# Mutating a minibinder against chorismate pyruvate-lyase

The target is chorismate pyruvate-lyase from Escherichia coli.

Target sequence: MSHPALTQLRALRYCKEIPALDPQLLDWLLLEDSMTKRFEQQGKTVSVTMIREGFVEQNEIPEELPLLPKESRYWLREILLCADGEPWLAGRTVVPVSTLSGPELALQKLGKTPLGRYLFTSSTLTRDFIEIGRDAGLWGRRSRLRLSGKPLLLTELFLPASPLY

Starting binder: MSEAEQLVRLPGTTYQQAQLRLIRAYRILLAERRAAGVPLGRVPSPRFVREAAELAVELRTPEGQRRARRAARAERRR

This is the structural model for those sequences.
């Protein structure tokens, strides 16, 4: 059973272009550095609440499948990223099994370690795109990221308690 | 005119590459304003959007790339 924030994250509707938004909002939505670090810069202690994690098949990732290589299994990670214990962001990460090789096997072992701490210590990280989305007045985004050229998809929904609102 | 449409017209640029270049231009402008102590504002500005589109074109040049590196260094000191 999905957490309500993850249900809303999966309902995000994406724009093909960057919307004409105020600069303060864009400063959050277009961040390419660690969101964990950004939360800490607000004077917060960051923690992760795990919602679910595990292998899934194509029928559980219809939103991400068109953006990823077609494979039989994917690693799914759904979390809340919390600032002083308050959820500011819901995150959903989909990792093709072919990406889980070599150093990237560590992605399965993150536990309560924020994904951003792993990603932004890797010298091989690249980003293919950022798409900005919205649902019911909340902002979100998704990116296809690559570690050593191997893709994964990260989707984020900014929750009402966060500084975007 | 859209910023993405302008970037797509450049030779050798895919739509995805143009979008990412525009995103990075926005980030550079925001970083520069923050480093200069200029308030970011809460209201969209046509001038800001136009400046971002122009910078996205410039990011293909060595001068634009040096500007990007300066902005990144300023953000790390923050």
């Amino acid at each position: 059973m999905s957490h309500p924030a993850l249900t809303q994250l999966r309902a995000l509707r994406y724009c093909k272009e960057i919307p004409a938004l105020d600069p303060q909002l864009l400063d959050w939505l277009l961040l390419e550095d660690s969101m964990t670090k950004r939360f800490e810069q607000q004077g917060k202690t960051v923690s992760v609440t795990m919602i679910r994690e595990g292998f899934v098949e194509q029928n559980e990732i219809p939103e991400e499948l068109p953006l990823l290589p077609k494979e039989s299994r994917y690693w799914l990670r759904e979390i809340l990223l919390c600032a002083d214990g308050e959820p500011w962001l819901a995150g959903r990460t989909v990792v093709p099994v072919s990406t889980l090789s070599g150093p990237e096997l560590a992605l399965q072992k993150l536990g309560k370690t924020p994904l951003g701490r792993y990603l932004f210590t890797s010298s091989t990280l690249t980003r293919d795109f950022i798409e900005i989305g919205r649902d019911a007045g909340l902002w979100g985004r998704r990116s296809r990221l690559r570690l050593s050229g191997k893709p994964l998809l990260l989707t984020e929904l900014f929750l009402p308690a966060s500084p975007l609102y | 005119m859209s910023e993405a449409e302008q970037l797509v017209r450049l030779p050798g640029t895919t739509y995805q590459q143009a979008q990412l270049r525009l995103i990075r231009a926005y980030r550079i402008l925001l970083a520069e304003r923050r480093a200069a102590g200029v308030p970011l504002g809460r209201v969209p500005s046509p001038r800001f959007v136009r400046e971002a589109a122009e910078l996205a074109v410039e990011l293909r040049t060595p001068e634009g790339q040096r500007r990007a590196r300066r902005a990144a260094r300023a953000e790390r000191r923050r």

Nothing here has been measured in a laboratory: all structures and effects on binding are computed predictions.

## Round 1

What do Leu30Arg and Ala71Glu do for the starting binder?

Prediction: They are expected to hurt. Both put charges in place of nonpolar side chains, in the binder's second and fourth helices. Neither design docks convincingly, so there are no contacts to explain the difference. The starting design remains the running best.

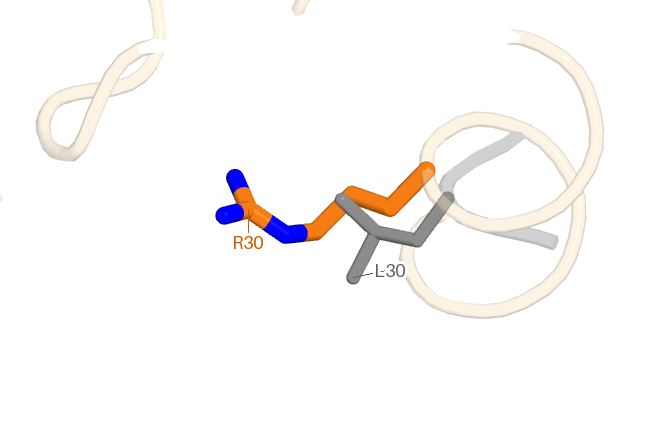
Leu30Arg, with the old binder overlaid on the new pose, the old side chain gray and the new one orange; target residues, otherwise blue, are too distant to appear. Only one of the repeated predictions is pictured each time, with dashes for its possible hydrogen bonds; the text follows the consensus of the predictions, so the two can differ.

## Round 2

What about Ala4Ile with Leu30Phe?

Prediction: This pair is expected to help greatly, and both mutations enter the running best. The binder now docks in a defined position. Its Ile4, in the first helix, rests against target Glu17, while its Phe30 meets target Pro23, Leu26 and Asp27. The broad aromatic ring plausibly suits the nonpolar surface of that target helix.

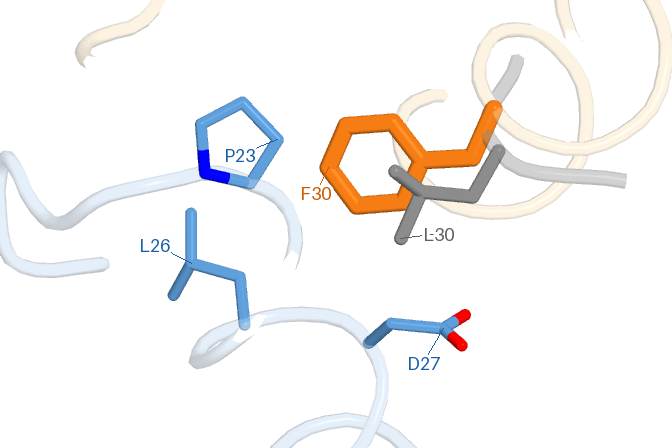
Leu30Phe beside target Pro23, Leu26 and Asp27.

## Round 3

How does the binder fare with Ile4Ala and Gly41Ser?

Prediction: Little change is expected, and the running best stands. Binder Ala4 lets go of target Glu17, while Ser41, in a binder loop, makes a backbone-to-backbone hydrogen bond with target Gln24. This suggests that Phe30 matters more than Ile4 in round 2, although the serine could be masking a loss.

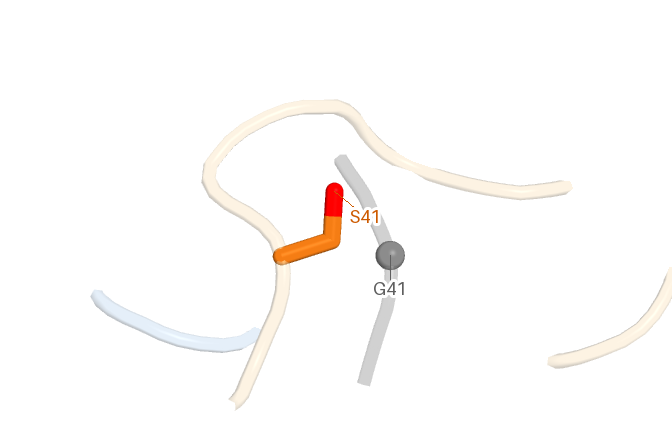
Gly41Ser, with no target residue near enough to draw.

## Round 4

What follows from Gln16Gly and Ile23Phe?

Prediction: Together they are expected to hurt badly, so neither is kept. In the running best's second helix, Gln16 grazes target Asp128, and Ile23 nestles among target Ile18, Leu30 and Ile130. The mutant has no reliable placement. Phenylalanine may overfill this hydrophobic patch, or glycine may loosen the helix.

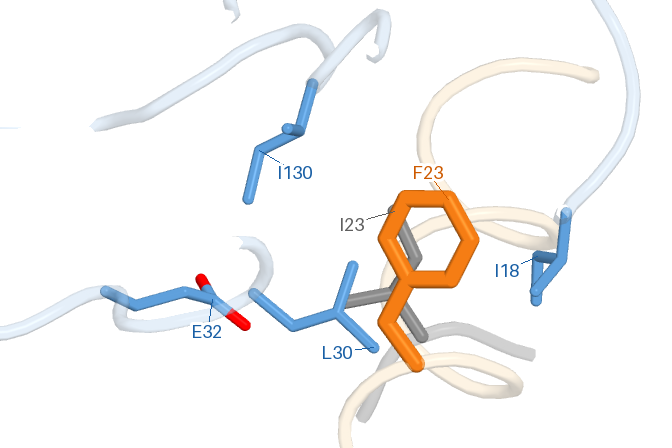
Ile23Phe with target Ile18, Leu30, Glu32 and Ile130.

## Round 5

Do Ser2Tyr and Leu22Ile make a difference?

Prediction: They are expected neither to help nor to hurt, and are left behind. Near the binder's N-terminus, Tyr2 loses serine's contact with target Glu17, though binder Glu3 now sits against that like-charged residue. In the second helix, Ile22 only brushes target Ile18, which leucine packs against. These particular contacts appear to have some slack.

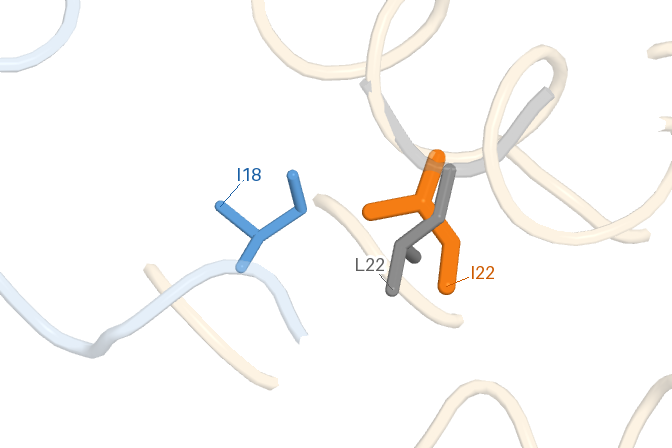
Leu22Ile next to target Ile18.

## Round 6

What is the effect of Gln16Tyr plus Gly41Thr?

Prediction: Binding is expected to stay about level, leaving the running best unchanged. Binder position 16 trades a glancing contact with target Asp128 for packing against target Phe129, and binder Thr41 leans on target Gln24, which glycine only skims. Pairing aromatic rings looks attractive, but the added contact brings no evident benefit.

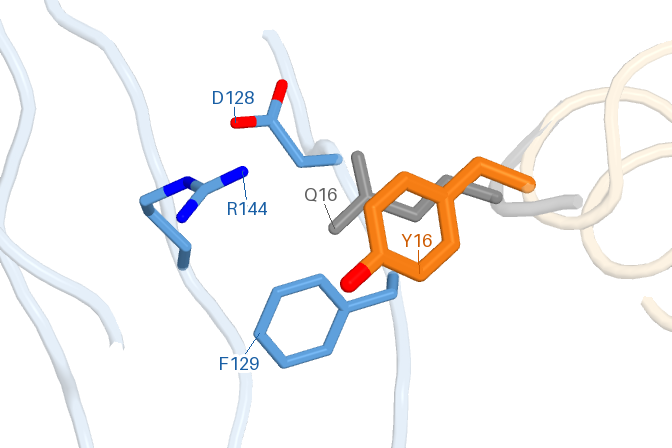
Gln16Tyr with target Asp128, Phe129 and Arg144.

## Round 7

Where do Phe30Arg and Pro44Leu lead?

Prediction: They are expected to hurt severely and are discarded. Beforehand, binder Phe30 covers target Pro23, Leu26 and Asp27, while the binder's loop residue Pro44 just reaches target Leu21. Afterwards, the docking is uncertain. Putting a charge in place of a ring on a partly nonpolar surface is the likelier cause, though this round cannot separate the mutations.

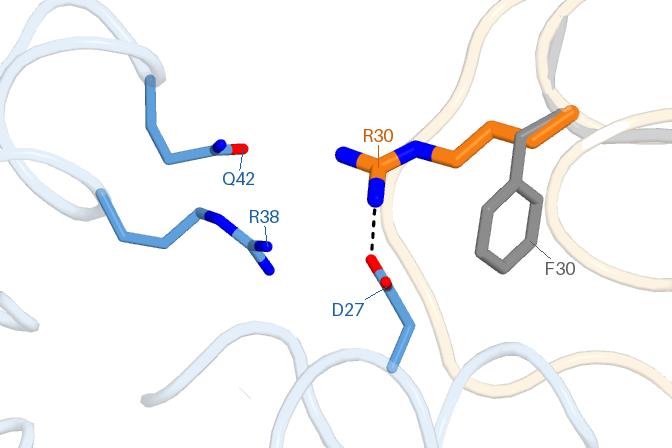
Phe30Arg, with the old binder overlaid on the new pose, near target Asp27, Arg38 and Gln42.

## Round 8

How does the binder's loop respond to Gly41Ser and Val43Leu?

Prediction: No real change in binding is expected, so the running best holds. Both original residues touch the target only lightly. Now binder Ser41 packs against target Pro23 and hydrogen-bonds to the backbone of Gln24, and binder Leu43 hydrogen-bonds through its backbone to target Asp22. Binder Ile23 meanwhile loses target Ile18, which may offset the gains.

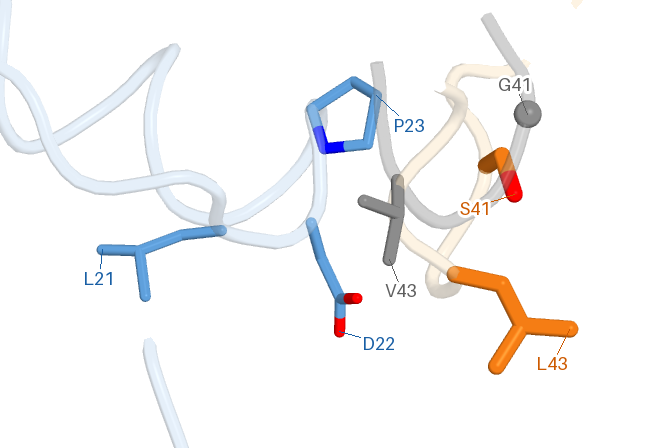
Gly41Ser and Val43Leu alongside target Leu21, Asp22 and Pro23.

## Round 9

What happens with Ile28Val and Ala53Val?

Prediction: These mutations are expected to help a great deal, giving a new running best. They lie in the binder's second and third helices, and neither position steadily touches the target before or after. Elsewhere, binder Ser2 and Tyr15 gain hydrogen bonds to target Glu17, binder Leu20 meets target Asp128, and binder Arg27 loses its packing against target Glu32.

Altered packing within the binder may present its binding face better. The contacts alone do not explain the gain, since the same hydrogen bonds appear in round 8 without benefit.

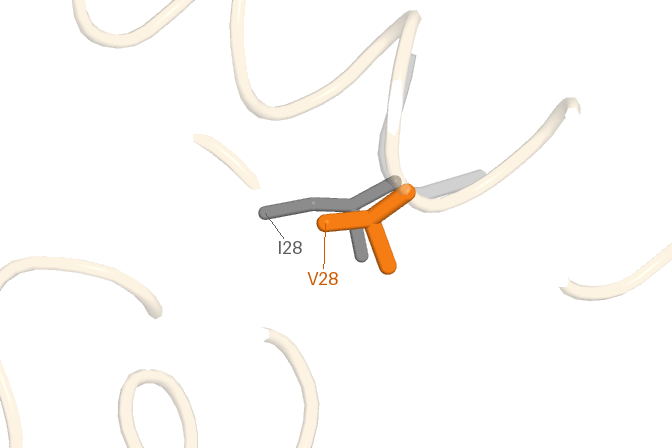
Ile28Val, with no target residue close enough to show.

## Round 10

How do Gln19Asn and Pro44Leu compare with the running best?

Prediction: The expected result is roughly a tie, and the pair is not adopted. In the binder's second helix, the shorter Asn19 preserves glutamine's packing against target Phe129 and its hydrogen bond to the backbone of Ile130. Binder position 44 moves from target Leu21 and Asp22 to Ala20, Pro23 and Leu26. That leucine is tolerated here points further to Phe30Arg as the problem in round 7.

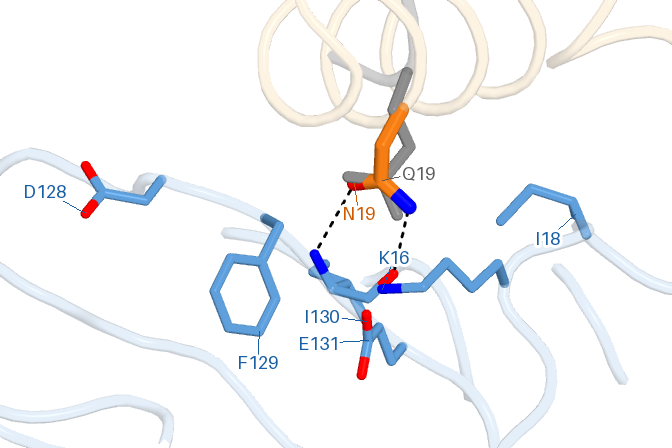
Gln19Asn amid target residues including Ile18, Phe129 and Ile130.

## Round 11

And if Gln19Asn comes with Val43Lys?

Prediction: This is expected to be neutral too, and the running best stays. Binder Asn19 again holds target Phe129 and Ile130. Binder Lys43, like valine, merely skirts target Asp22 and Pro23, so the nearby opposite charge yields no salt bridge.

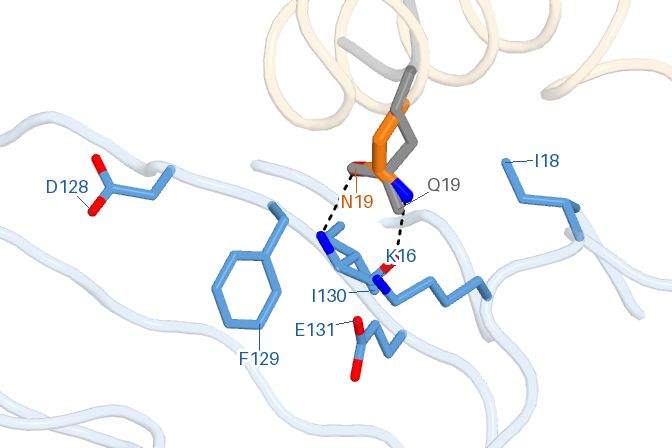
Gln19Asn with target Lys16, Ile18 and Asp128 through Glu131.

## Round 12

What comes of Phe30Lys and Gly41Met?

Prediction: The combination is expected to hurt sharply and is dropped. In the running best, Phe30 lies against the target helix at Pro23, Leu26 and Asp27, and Gly41 shares a backbone hydrogen bond with target Gln24. The mutant finds no dependable fit. Since position 41 accepts serine and threonine, losing the ring is the stronger suspect, although methionine's bulk could contribute.

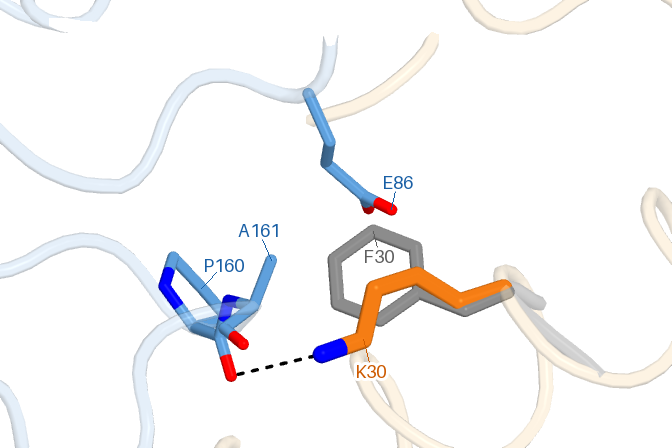
Phe30Lys, with the old binder superimposed on the new pose, near target Glu86, Pro160 and Ala161.

## Round 13

What do Gln19Met, Phe30Tyr and Arg42Lys do together?

Prediction: They are expected to hurt greatly, and none carries forward. The docking becomes doubtful, and any of them could be responsible. Methionine cannot reproduce binder Gln19's hydrogen bond to the target's Ile130 backbone. Tyrosine adds a polar hydroxyl to the ring that meets target Pro23 and Leu26. Lysine may miss the hydrogen bond that Arg42, in the binder's loop, makes with target Gln24.

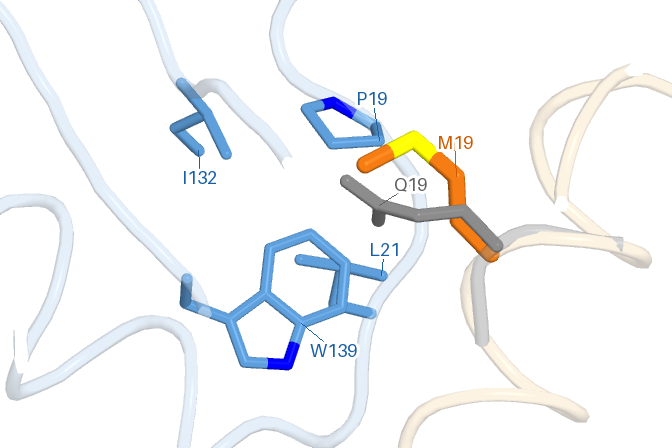
Gln19Met, with the old binder overlaid on the new pose, near target Pro19, Leu21, Ile132 and Trp139.

## Round 14

How about Gln16Glu with Gln19Phe?

Prediction: This pair is expected to hurt heavily, so the running best is retained. Its Gln16 rests on target Asp128 and its Gln19 bonds to the backbone of target Ile130, whereas the mutant cannot be placed with confidence. Glutamate may repel the aspartate, and phenylalanine has no side-chain amide to offer the backbone.

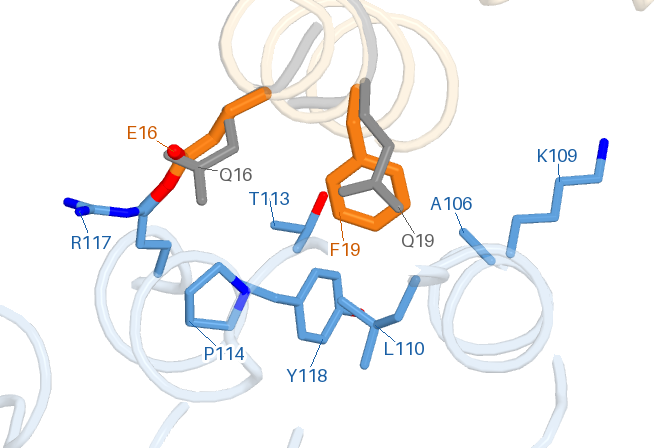
Gln19Phe and Gln16Glu, with the old binder superimposed on the new pose, near target residues including Lys109, Leu110, Arg117 and Tyr118.

## Round 15

What changes with Arg27Met and Arg34Leu?

Prediction: These mutations are expected to hurt a great deal and are set aside. Both arginines, on the binder's second helix, form salt bridges with target Asp27, and Arg27 also lies along target Leu30 and Leu31. Without them, no clear binding mode emerges. The salt bridges probably outweigh any repulsion from nearby target Arg38.

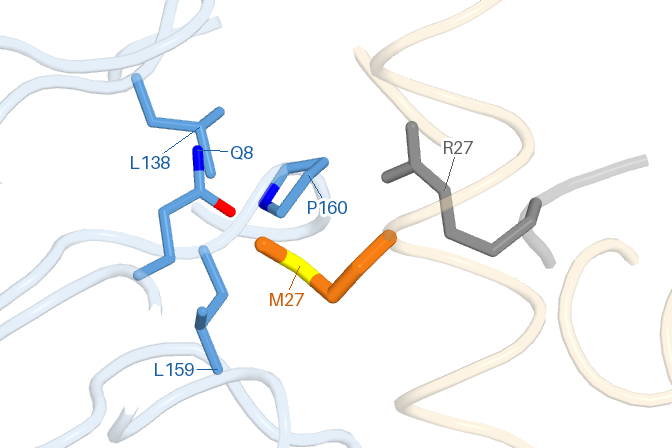
Arg27Met, with the old binder overlaid on the new pose, near target Gln8, Leu138, Leu159 and Pro160.

## Round 16

What results from combining Gln19Asn, Ile23Val and Pro44Leu?

Prediction: They are expected to help slightly, and all three join the running best. Binder Asn19 retains glutamine's contacts, and binder Leu44 meets target Ala20 and Pro23 in place of Leu21 and Asp22. Binder Val23 gives up target Ile18 but keeps Leu30, Glu32 and Ile130. This design differs from that of round 10 only by Ile23Val, so valine seems to supply the small gain in this setting, perhaps by fitting a tight space more easily.

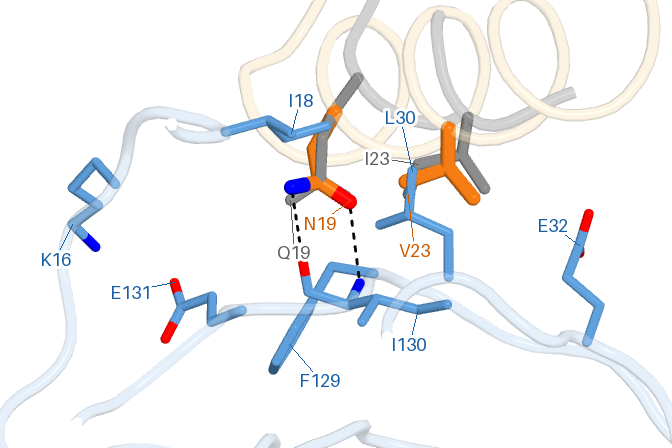
Ile23Val and Gln19Asn with target residues including Ile18, Leu30, Glu32, Phe129 and Ile130.

## What does this target want from a binder?

The best design overall comes from round 16 and is predicted to bind far better than the start. It carries Ala4Ile, Gln19Asn, Ile23Val, Ile28Val, Leu30Phe, Pro44Leu and Ala53Val.

Final binder: MSEIEQLVRLPGTTYQQANLRLVRAYRVLFAERRAAGVPLGRVLSPRFVREAVELAVELRTPEGQRRARRAARAERRR

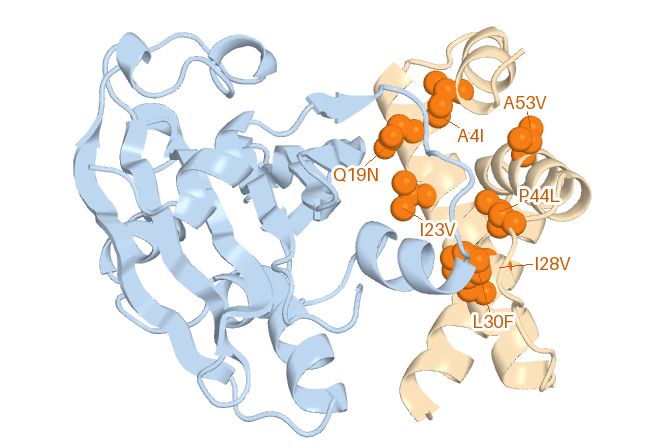
The final complex, with the target pale blue, the binder pale orange and side chains that differ from the start as orange spheres.

The predictions favor an interface carried by the binder's second helix. It offers an amide, asparagine or glutamine, at position 19 for the backbone of target Ile130, and a compact aliphatic side chain at 23 for target Leu30 and Ile130. Phenylalanine at 30 covers target Pro23 and Leu26, while arginines at 27 and 34 meet the target stretch from Asp27 to Glu32. Away from the interface, valines at binder positions 28 and 53 are favored as a pair. Binder loop positions 41, 43 and 44 allow some variety.

The predictions disfavor binders with a positive charge at 30, a bulky ring at 23, a nonpolar residue at 19, glycine or glutamate at 16, or nonpolar replacements for both arginines. Each of these appears only alongside another mutation, so the individual blame remains an inference.